Target, a putative nucleic acid-binding protein from Chelatococcus: MTSPTKVYCDTNIFIAAMEMQGGLSDQAWQVLDAVDEGRLVAVTSELSLAEVLVKPLAARDRKLADSYEGLIASRSCFEVLAVERAVLVRAASLRADRPGLKLPDAIHVATALSGECRFFPTTDKRLAVPPPLTALDLGPHLLQKIVRGAP

Starting antibody Fv: VH: QVQLVESGGGVVQPGRSLRLSCAASGFFILLIDMHWVRQAPGKGLEWVAVMKFPRNDTDYVDSVKGRFTISRDNSKNTLYLQMNRLRAEDTAVYYCARDNREIDPDTGRYIRAGMGVWGQGTTVTVSS VL: DIQMTQSPSSLSASVGDRVTITCRASQGISKYLGWYQQKPGKAPKRLIYAASNLESGVPSRFSGSGSGTEFTLTISSVQPEDFVTYYCLQGYSTPWTFGGGTKVEIK

Folding the sequences together gives this model.
Amino acid sequence: MTSPTKVYCDTNIFIAAMEMQGGLSDQAWQVLDAVDEGRLVAVTSELSLAEVLVKPLAARDRKLADSYEGLIASRSCFEVLAVERAVLVRAASLRADRPGLKLPDAIHVATALSGECRFFPTTDKRLAVPPPLTALDLGPHLLQKIVRGAP
Amino acid sequence: QVQLVESGGGVVQPGRSLRLSCAASGFFILLIDMHWVRQAPGKGLEWVAVMKFPRNDTDYVDSVKGRFTISRDNSKNTLYLQMNRLRAEDTAVYYCARDNREIDPDTGRYIRAGMGVWGQGTTVTVSS
Amino acid sequence: DIQMTQSPSSLSASVGDRVTITCRASQGISKYLGWYQQKPGKAPKRLIYAASNLESGVPSRFSGSGSGTEFTLTISSVQPEDFVTYYCLQGYSTPWTFGGGTKVEIK
């Protein structure tokens, strides 16, 4: 009866999974594998694609760029939302209320709200997210916290 | 449910080509390394090829290099093996398999732990 | 290429016997060794990964040990369903290579 928990994935999760090794990569993959298996629902923004492609395109690494384009595409339990006017208006409101919130972060947070996400995993300790979102550290036990509904 | 289903096997003459398909469900093949393994009648298992995540790097057993090509179509969630210039010794059941991520209990890190999910196989017979 | 030498090629056992199968690698492969079971007409099934880690759902009578070049699969008390064929696989470097297999037969 209970629907799977919905999590927002920003650019950092995708980069950790695809380009890093170690604990952050492992945590990112546990989340992405859970989504792939239908145990979670994930939402991201098309903005994430623009952000992840910069390095591989600059390095002429077309294979990695192609993999990011495949990864950041809507499929079962994984929604990639457009950066539409309503999202941009909400992002502006978030920035008006929070000095220092950068536009890309505001777009991600606005998209997470539009997607009705519960959790926002991040490596940025300074990122404040409005209710009902809860920011979670991209670190040990992330998947367990998401599945249990976080303390 | 995670599942792999191979198709495209058949009986062909030496020198001909076949294309095997492996349709995946319950996971996205872009996100993981995928393999082909074969087994000749009455013989053991032989690893054939891999398509590696994330850059689609490939490698092959020496006996098929230059003749076989592994590929995938992410929009169809399907792995392929193009087999050209087939020989009698290519006669086998061909399996596709998923490389699984597992936690290494010694380090606490994810590792690639070999082929944890297998299809049921498709039979290729190369004979005159 | 890494050669995997699996022994014995076949063995006979009675239900309840302890069965030991070994694999030797031609060079060090750390612990990147898996054990697979194959029933006639079926696809292989992984039993053990990374030399000693039991796959979920595999009975505790199966265990693996070893590192470097010498590896052992042990069945502590063989059961009727265990009289099938077993393979080791090195996943250290491509091309990956299987051992030659061990057929476990009922005495």
């Amino acid at each position: 009866m209970t629907s799977p928990t919905k999590v927002y994935c920003d650019t950092n999760i995708f980069i950790a999974a695809m380009e890093m090794q170690g604990g952050l990569s492992d945590q990112a993959w546990q989340v992405l594998d859970a989504v792939d298996e239908g145990r979670l629902v994930a939402v991201t923004s098309e903005l994430s694609l623009a952000e992840v492609l910069v390095k591989p395109l600059a390095a002429r690494d077309r294979k990695l760029a192609d993999s990011y384009e495949g990864l950041i595409a809507s499929r079962s339990c994984f929604e990639v939302l457009a950066v539409e006017r309503a999202v941009l208006v909400r992002a502006a409101s978030l920035r008006a209320d929070r000095p220092g919130l950068k536009l890309p972060d505001a777009i991600h947070v606005a998209t997470a709200l539009s997607g009705e996400c519960r959790f926002f995993p991040t490596t940025d300790k300074r990122l404040a997210v409005p209710p009902p979102l809860t920011a979670l550290d991209l670190g040990p036990h992330l998947l367990q916290k998401i599945v249990r509904g976080a303390p | 449910q995670v599942q792999l289903v191979e198709s495209g096997g058949g009986v062909v003459q030496p020198g001909r080509s076949l294309r095997l398909s492996c349709a995946a469900s319950g996971f996205f093949i872009l996100l993981i390394d995928m393999h082909w393994v074969r087994q000749a009648p009455g013989k053991g298992l032989e690893w054939v090829a891999v398509m590696k995540f994330p850059r689609n790097d490939t490698d092959y057993v020496d006996s098929v290099k230059g003749r076989f090509t592994i590929s995938r179509d992410n929009s169809k969630n399907t792995l392929y093996l193009q087999m050209n210039r087939l020989r009698a010794e290519d006669t086998a059941v061909y399996y596709c398999a998923r490389d699984n991520r597992e936690i290494d209990p010694d380090t606490g890190r994810y590792i690639r732990a070999g082929m944890g999910v297998w299809g049921q196989g498709t039979t290729v017979t190369v004979s005159s | 290429d890494i050669q995997m030498t699996q022994s014995p090629s076949s063995l006979s056992a009675s239900v309840g016997d302890r069965v030991t199968i070994t694999c030797r690698a031609s060079q060090g492969i750390s612990k990147y060794l898996g054990w697979y079971q194959q029933k006639p007409g079926k696809a292989p099934k992984r039993l053990i990964y990374a030399a000693s880690n039991l796959e979920s759902g595999v009975p505790s009578r199966f265990s693996g040990s070893g590192s470097g070049t010498e590896f052992t699969l042990t069945i502590s008390s063989v059961q009727p369903e265990d009289f099938v064929t077993y393979y080791c696989l090195q996943g250290y470097s491509t091309p990956w290579t299987f051992g030659g297999g061990t057929k476990v037969e009922i005495k």

The site was mostly helical. Target M18, W29 and L71 offered nonpolar surface, D26, D33, D36 and E37 supplied negative charge, and D61, K63 and L64 formed a mixed patch facing CDR-H2. The starting antibody engaged the site through its heavy-chain loops.

HC and LC mark the antibody's heavy and light chains, each numbered sequentially, and residues without a chain label belong to the target. All structures and outcomes here were predicted by a model, and none was measured.

## Candidate 1: HC F28H + R55L + R109H

In the starting design, the first baseline, HC F28 lay against R75 and hydrogen-bonded to D36 through its backbone. HC R55 formed a salt bridge with D61 and touched K63 and L64, while HC R109 paired with D26 beside G22.

Predicted affinity decreased sharply, and the replacements were dropped. The model could not place the antibody reliably. Losing the salt bridges was a plausible cause, though no single replacement could be blamed.

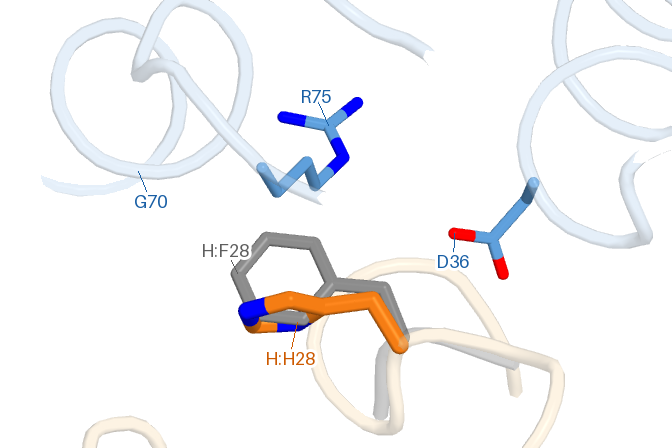
HC F28H near target D36, G70 and R75, with the old side chain in gray, the new one in orange and target residues in blue. Each close-up shows one of several predicted models, with close polar atoms joined by dashes; the discussion ignores those that don't recur across predictions.

## Candidate 2: HC L31Y

HC L31 sat against the nonpolar side chains of W29 and L71. With tyrosine there, the antibody was far less likely to bind, by the model, and the baseline stood.

No dependable complex emerged. A longer, rigid side chain with a polar tip may not have fitted the space that held leucine.

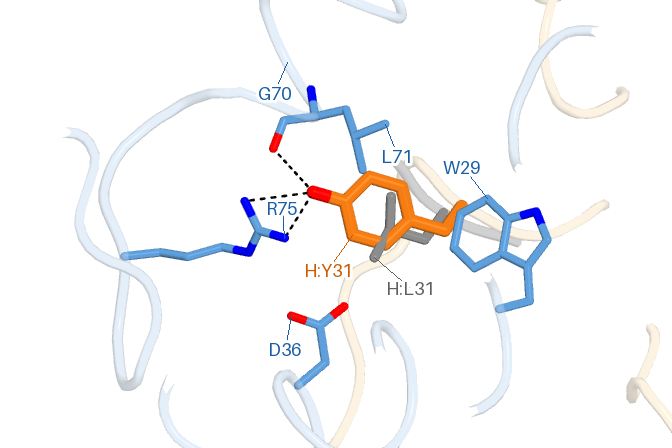
HC L31Y with target W29, D36, G70, L71 and R75.

## Candidate 3: HC F53Y + R55F

Both replacements fell in CDR-H2, where HC F53 rested on M18 and W29 and HC R55 reached D61, K63 and L64. The pair was computed to be strongly unfavorable and was discarded.

The binding geometry was uncertain. The added hydroxyl may have been costly to bury against nonpolar surface, and phenylalanine at HC 55 offered D61 no polar partner, but these effects were not separated.

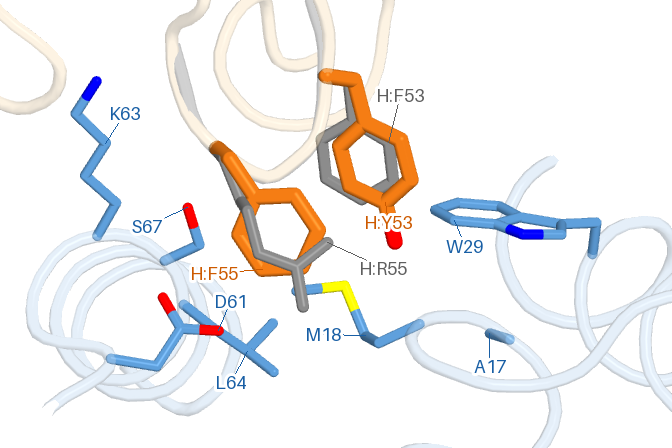
HC F53Y + R55F overlaid on the baseline pose, with target A17, M18, W29, D61, K63, L64 and S67.

## Candidate 4: HC L30Q + Y110R

HC L30 covered G70 and L71. HC Y110 lay along D26, W29 and Q30, with a backbone hydrogen bond to D26. Predicted affinity was much lower after these replacements, so the starting design remained the baseline.

The model gave no trustworthy arrangement to inspect. Both changes put flexible polar groups at packing positions, which probably weakened the fit.

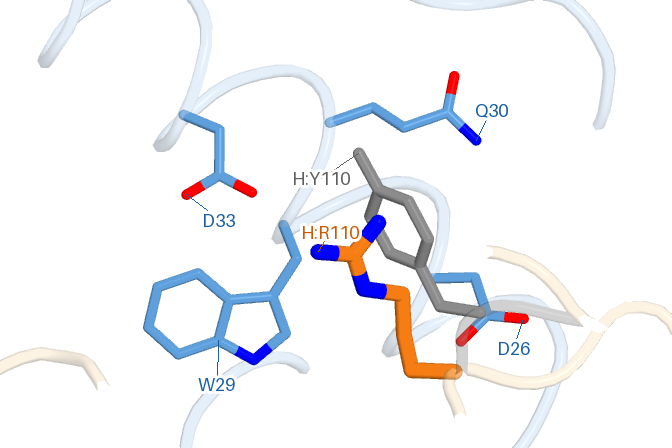
HC Y110R overlaid on the baseline pose, with target D26, W29, Q30 and D33.

## Candidate 5: HC R55Y + HC I103T + LC W96L

HC R55 held the salt bridge to D61, HC I103 only grazed Q30, and LC W96 had no persistent contact with the target. Predicted affinity increased, and all three replacements entered the baseline.

HC Y55 gave up the salt bridge but still lay against K63 and L64. HC T103 remained marginal, and LC L96 stayed out of the interface. Elsewhere, HC R98 gained a salt bridge to E37, and HC R101 and HC Y110 settled against D33. A closer seating of CDR-H3 may have helped, although the replacement responsible was not isolated.

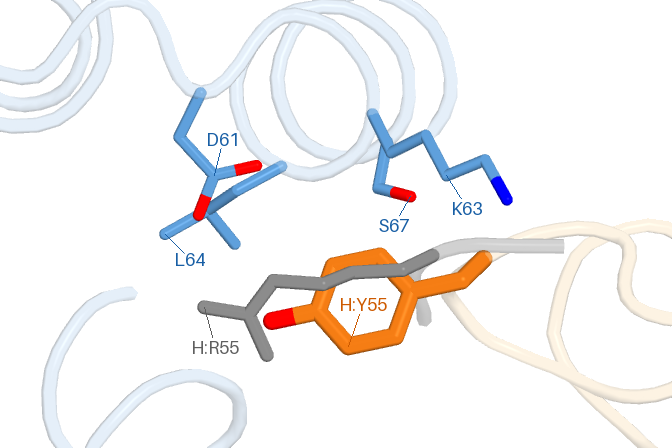
HC R55Y with target D61, K63, L64 and S67.

## Candidate 6: HC F53G + Y110F

This candidate removed the HC F53 ring from M18 and W29, along with the hydroxyl of HC Y110, which by now hydrogen-bonded to D33. It was inferior by the score and was not kept.

HC G53 made no lasting contact, while HC F110 retained D26, W29 and Q30 but lost D33. The backbone bond from HC F28 to D36 also disappeared. HC P54 now met W29 and HC Y55 met M18, perhaps compensating in part for the missing ring.

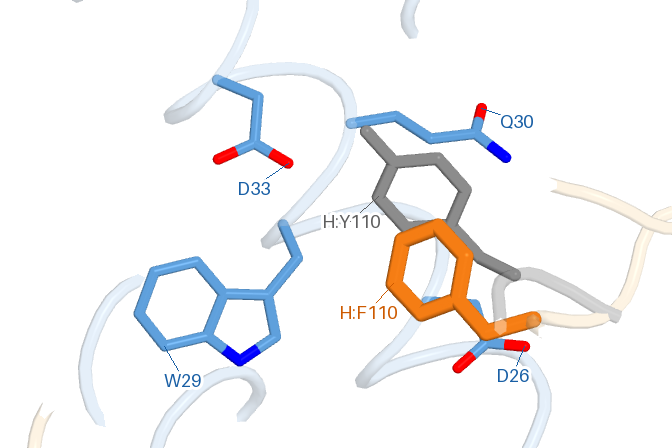
HC Y110F with target D26, W29, Q30 and D33.

## Candidate 7: HC F28T + T103D

HC F28 leaned on R75 and bonded to D36 through its backbone, while HC T103 just brushed Q30. By the model, this candidate was more likely to bind, and it became the baseline.

HC T28 kept the backbone bond and added a side-chain hydrogen bond to D36, and HC D103 hydrogen-bonded to Q30. HC R101 lost its packing against D33. Short polar side chains seemed to suit these polar partners, though either replacement could have supplied the gain.

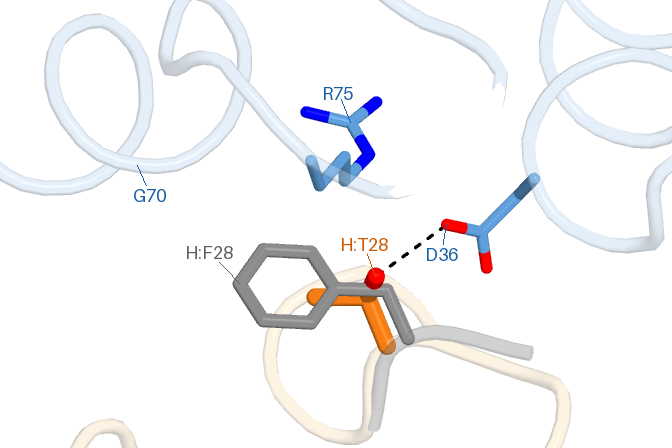
HC F28T with target D36, G70 and R75.

## Candidate 8: HC F53H

Histidine replaced the phenyl ring that contacted M18 and W29. Predicted affinity decreased steeply, and HC F53 was retained.

No reliable pose was found. Histidine is aromatic but smaller and more polar than phenylalanine, which suggested that this patch needed hydrophobic character and that a ring alone was insufficient.

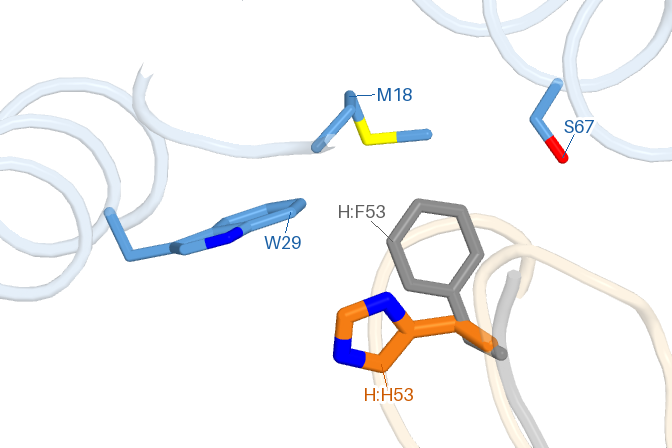
HC F53H with target M18, W29 and S67.

## Candidate 9: HC R101L

HC R101 lay against W29 and formed a salt bridge with D33. Leucine was computed to be highly unfavorable, leaving the baseline unchanged.

The model did not settle on a complex. Arginine can lie along an indole ring while pairing with a carboxylate, and leucine probably lacked the reach and charge for that double role.

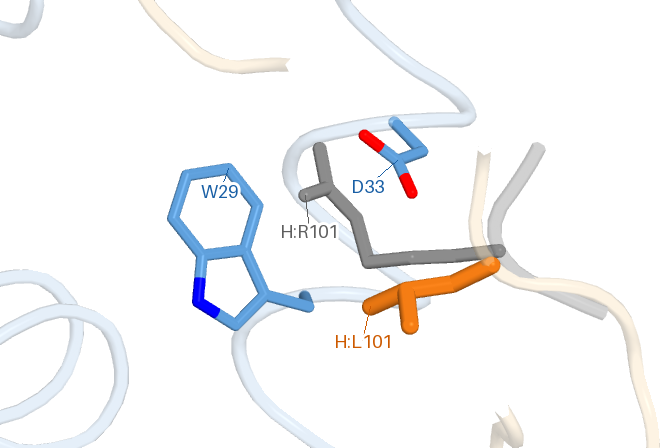
HC R101L overlaid on the baseline pose, with target W29 and D33.

## Candidate 10: HC I32H

HC I32, in CDR-H1, had no consistent contact with the target. Predicted affinity was higher with histidine, and the replacement was carried forward.

HC H32 made only glancing contact with D33, too little to explain the result. An effect on loop shape or local polarity was possible.

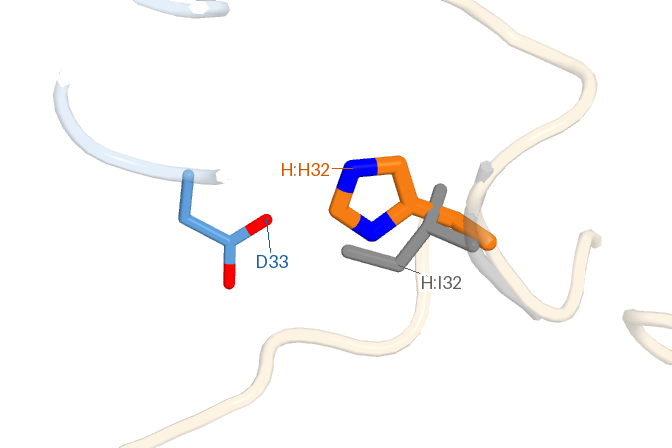
HC I32H with target D33.

## Candidate 11: HC F53D

Aspartate took the place of the ring resting on M18 and W29. The candidate was less likely to bind, by the model, and was set aside.

HC D53 engaged neither residue. CDR-H1 contacts shifted, with HC L31 leaving L71 for W29 and D36, and the baseline's hydrogen bond from HC Y55 to D61 was lost. Missing hydrophobic packing was again the likely cause, although the contacts did not explain why aspartate cost less than histidine had.

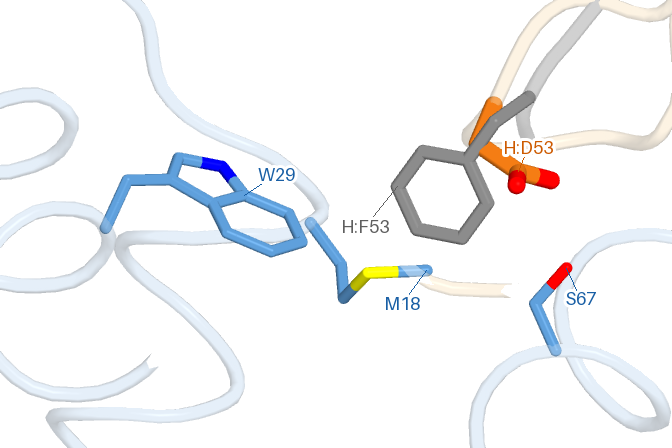
HC F53D with target M18, W29 and S67.

## Candidate 12: HC F27L + L30F + D103Y

In the baseline, HC F27 skimmed D36 and E37, HC L30 rested on G70, and HC D103 hydrogen-bonded to Q30. Predicted affinity was lower for this combination, and it was not adopted.

HC F30 reached S67 as well as G70, but HC L27 only grazed D36 and HC Y103 lost the bond to Q30. Contacts from HC V2 to E37, HC L31 to L71 and HC Y55 to D61 also lapsed. Together these losses may have outweighed the added packing.

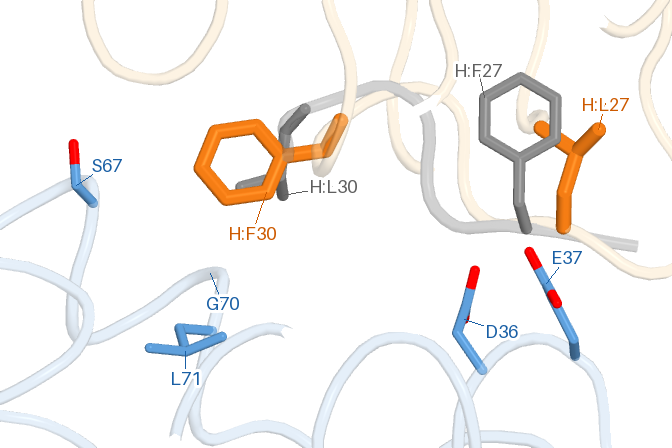
HC F27L + L30F with target D36, E37, S67, G70 and L71.

## Candidate 13: HC D103M + R109H + Y110L

Within CDR-H3, HC D103 bonded to Q30, HC R109 paired with D26, and HC Y110 spanned D26, W29, Q30 and D33. The candidate was far inferior by the score, and the baseline held.

HC M103 scarcely reached Q30, HC H109 made a hydrogen bond to D26 in place of the salt bridge, and HC L110 lost D33. Backbone bonds from HC T28 to D36 and HC P54 to S67 vanished too. New CDR-H1 contacts with W29 and L71 apparently could not offset the thinner polar network.

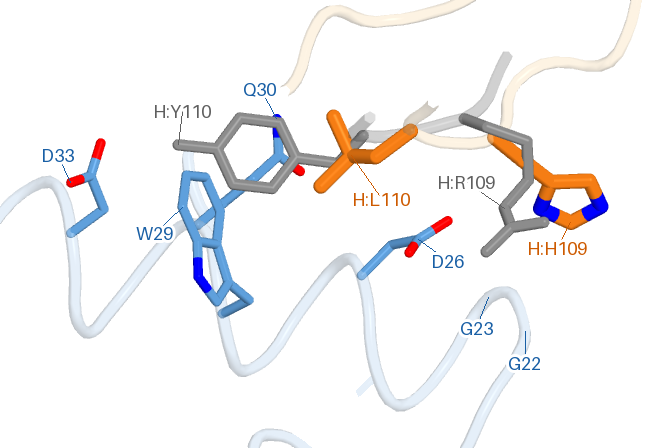
HC R109H + Y110L with target G22, G23, D26, W29, Q30 and D33.

## Candidate 14: HC L30F + LC Y32K

HC L30 contacted G70, while LC Y32 had no stable partner on the target. Predicted affinity was essentially unchanged, and neither replacement was kept.

HC F30 again added S67, while HC L31 traded L71 for D36 and HC Y55 lost its bond to D61. LC K32 remained unengaged. The gains and losses may have cancelled, hinting that the penalty in candidate 12 involved its other replacements.

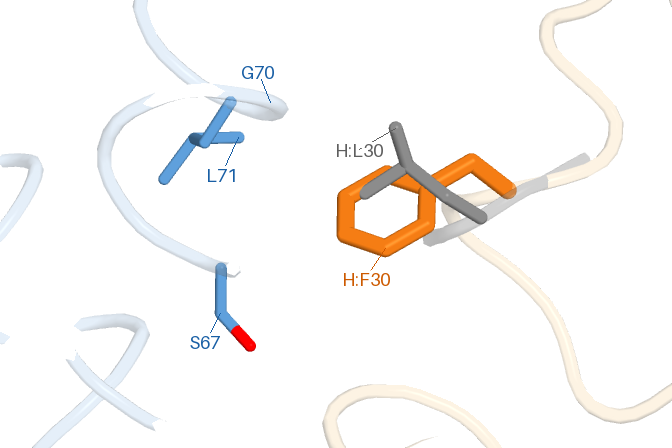
HC L30F with target S67, G70 and L71.

## Candidate 15: HC F27R + P54I + R109Y

HC F27 lightly touched D36 and E37, HC P54 made a backbone hydrogen bond to S67, and HC R109 met G22 and D26. The set was computed to be very unfavorable and was dropped.

The complex was too uncertain to assign contacts. Removing proline may have reshaped CDR-H2, and tyrosine could not reproduce the charge pairing with D26.

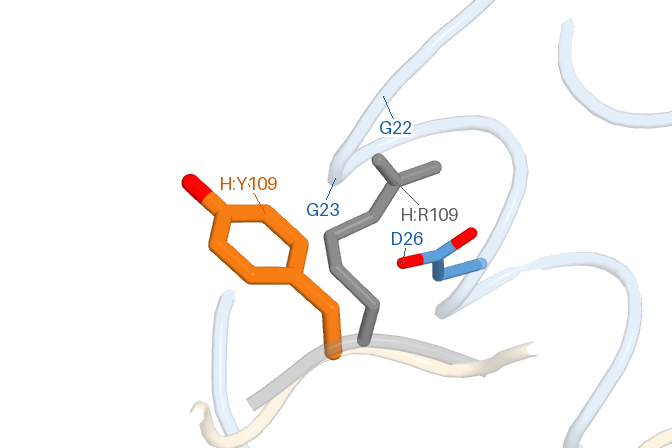
HC R109Y overlaid on the baseline pose, with target G22, G23 and D26.

## The resulting design

The best design overall was candidate 10: VH: QVQLVESGGGVVQPGRSLRLSCAASGFTILLHDMHWVRQAPGKGLEWVAVMKFPYNDTDYVDSVKGRFTISRDNSKNTLYLQMNRLRAEDTAVYYCARDNREDDPDTGRYIRAGMGVWGQGTTVTVSS VL: DIQMTQSPSSLSASVGDRVTITCRASQGISKYLGWYQQKPGKAPKRLIYAASNLESGVPSRFSGSGSGTEFTLTISSVQPEDFVTYYCLQGYSTPLTFGGGTKVEIK

It differed from the start by HC F28T + I32H + R55Y + I103D and LC W96L. Its predicted affinity was far higher than that of the starting design, and its interface was modelled with confidence.

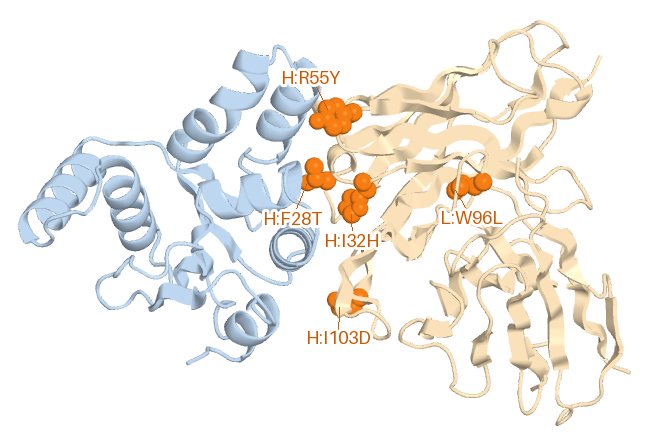
The whole final complex, with the target in pale blue, the antibody in pale orange and side chains that differ from the start as orange spheres.

## What the predictions favored

The predictions favored hydrophobic side chains over the target's nonpolar surface, with HC F53 on M18 and W29, HC L31 on L71 and HC L30 on G70. Along the acidic helix they favored arginines, with HC R109 at D26, HC R101 at D33 and W29, and HC R98 at E37, although only HC R101 was tested alone. HC Y110 combined broad packing with a hydrogen bond to D33.

Around this core, the preferred design used hydrogen-bonding side chains: HC T28 at D36 and R75, HC D103 at Q30, and HC Y55 at D61, its ring against K63 and L64. Each arrived alongside other replacements. HC H32 helped on its own despite little contact, and the light chain made no steady contact at all.

The changes to avoid were a polar residue or glycine at HC 53, tyrosine at HC 31 and leucine at HC 101. Every combination that replaced HC R109 or HC Y110 also lowered predicted affinity, so the predictions supported keeping both.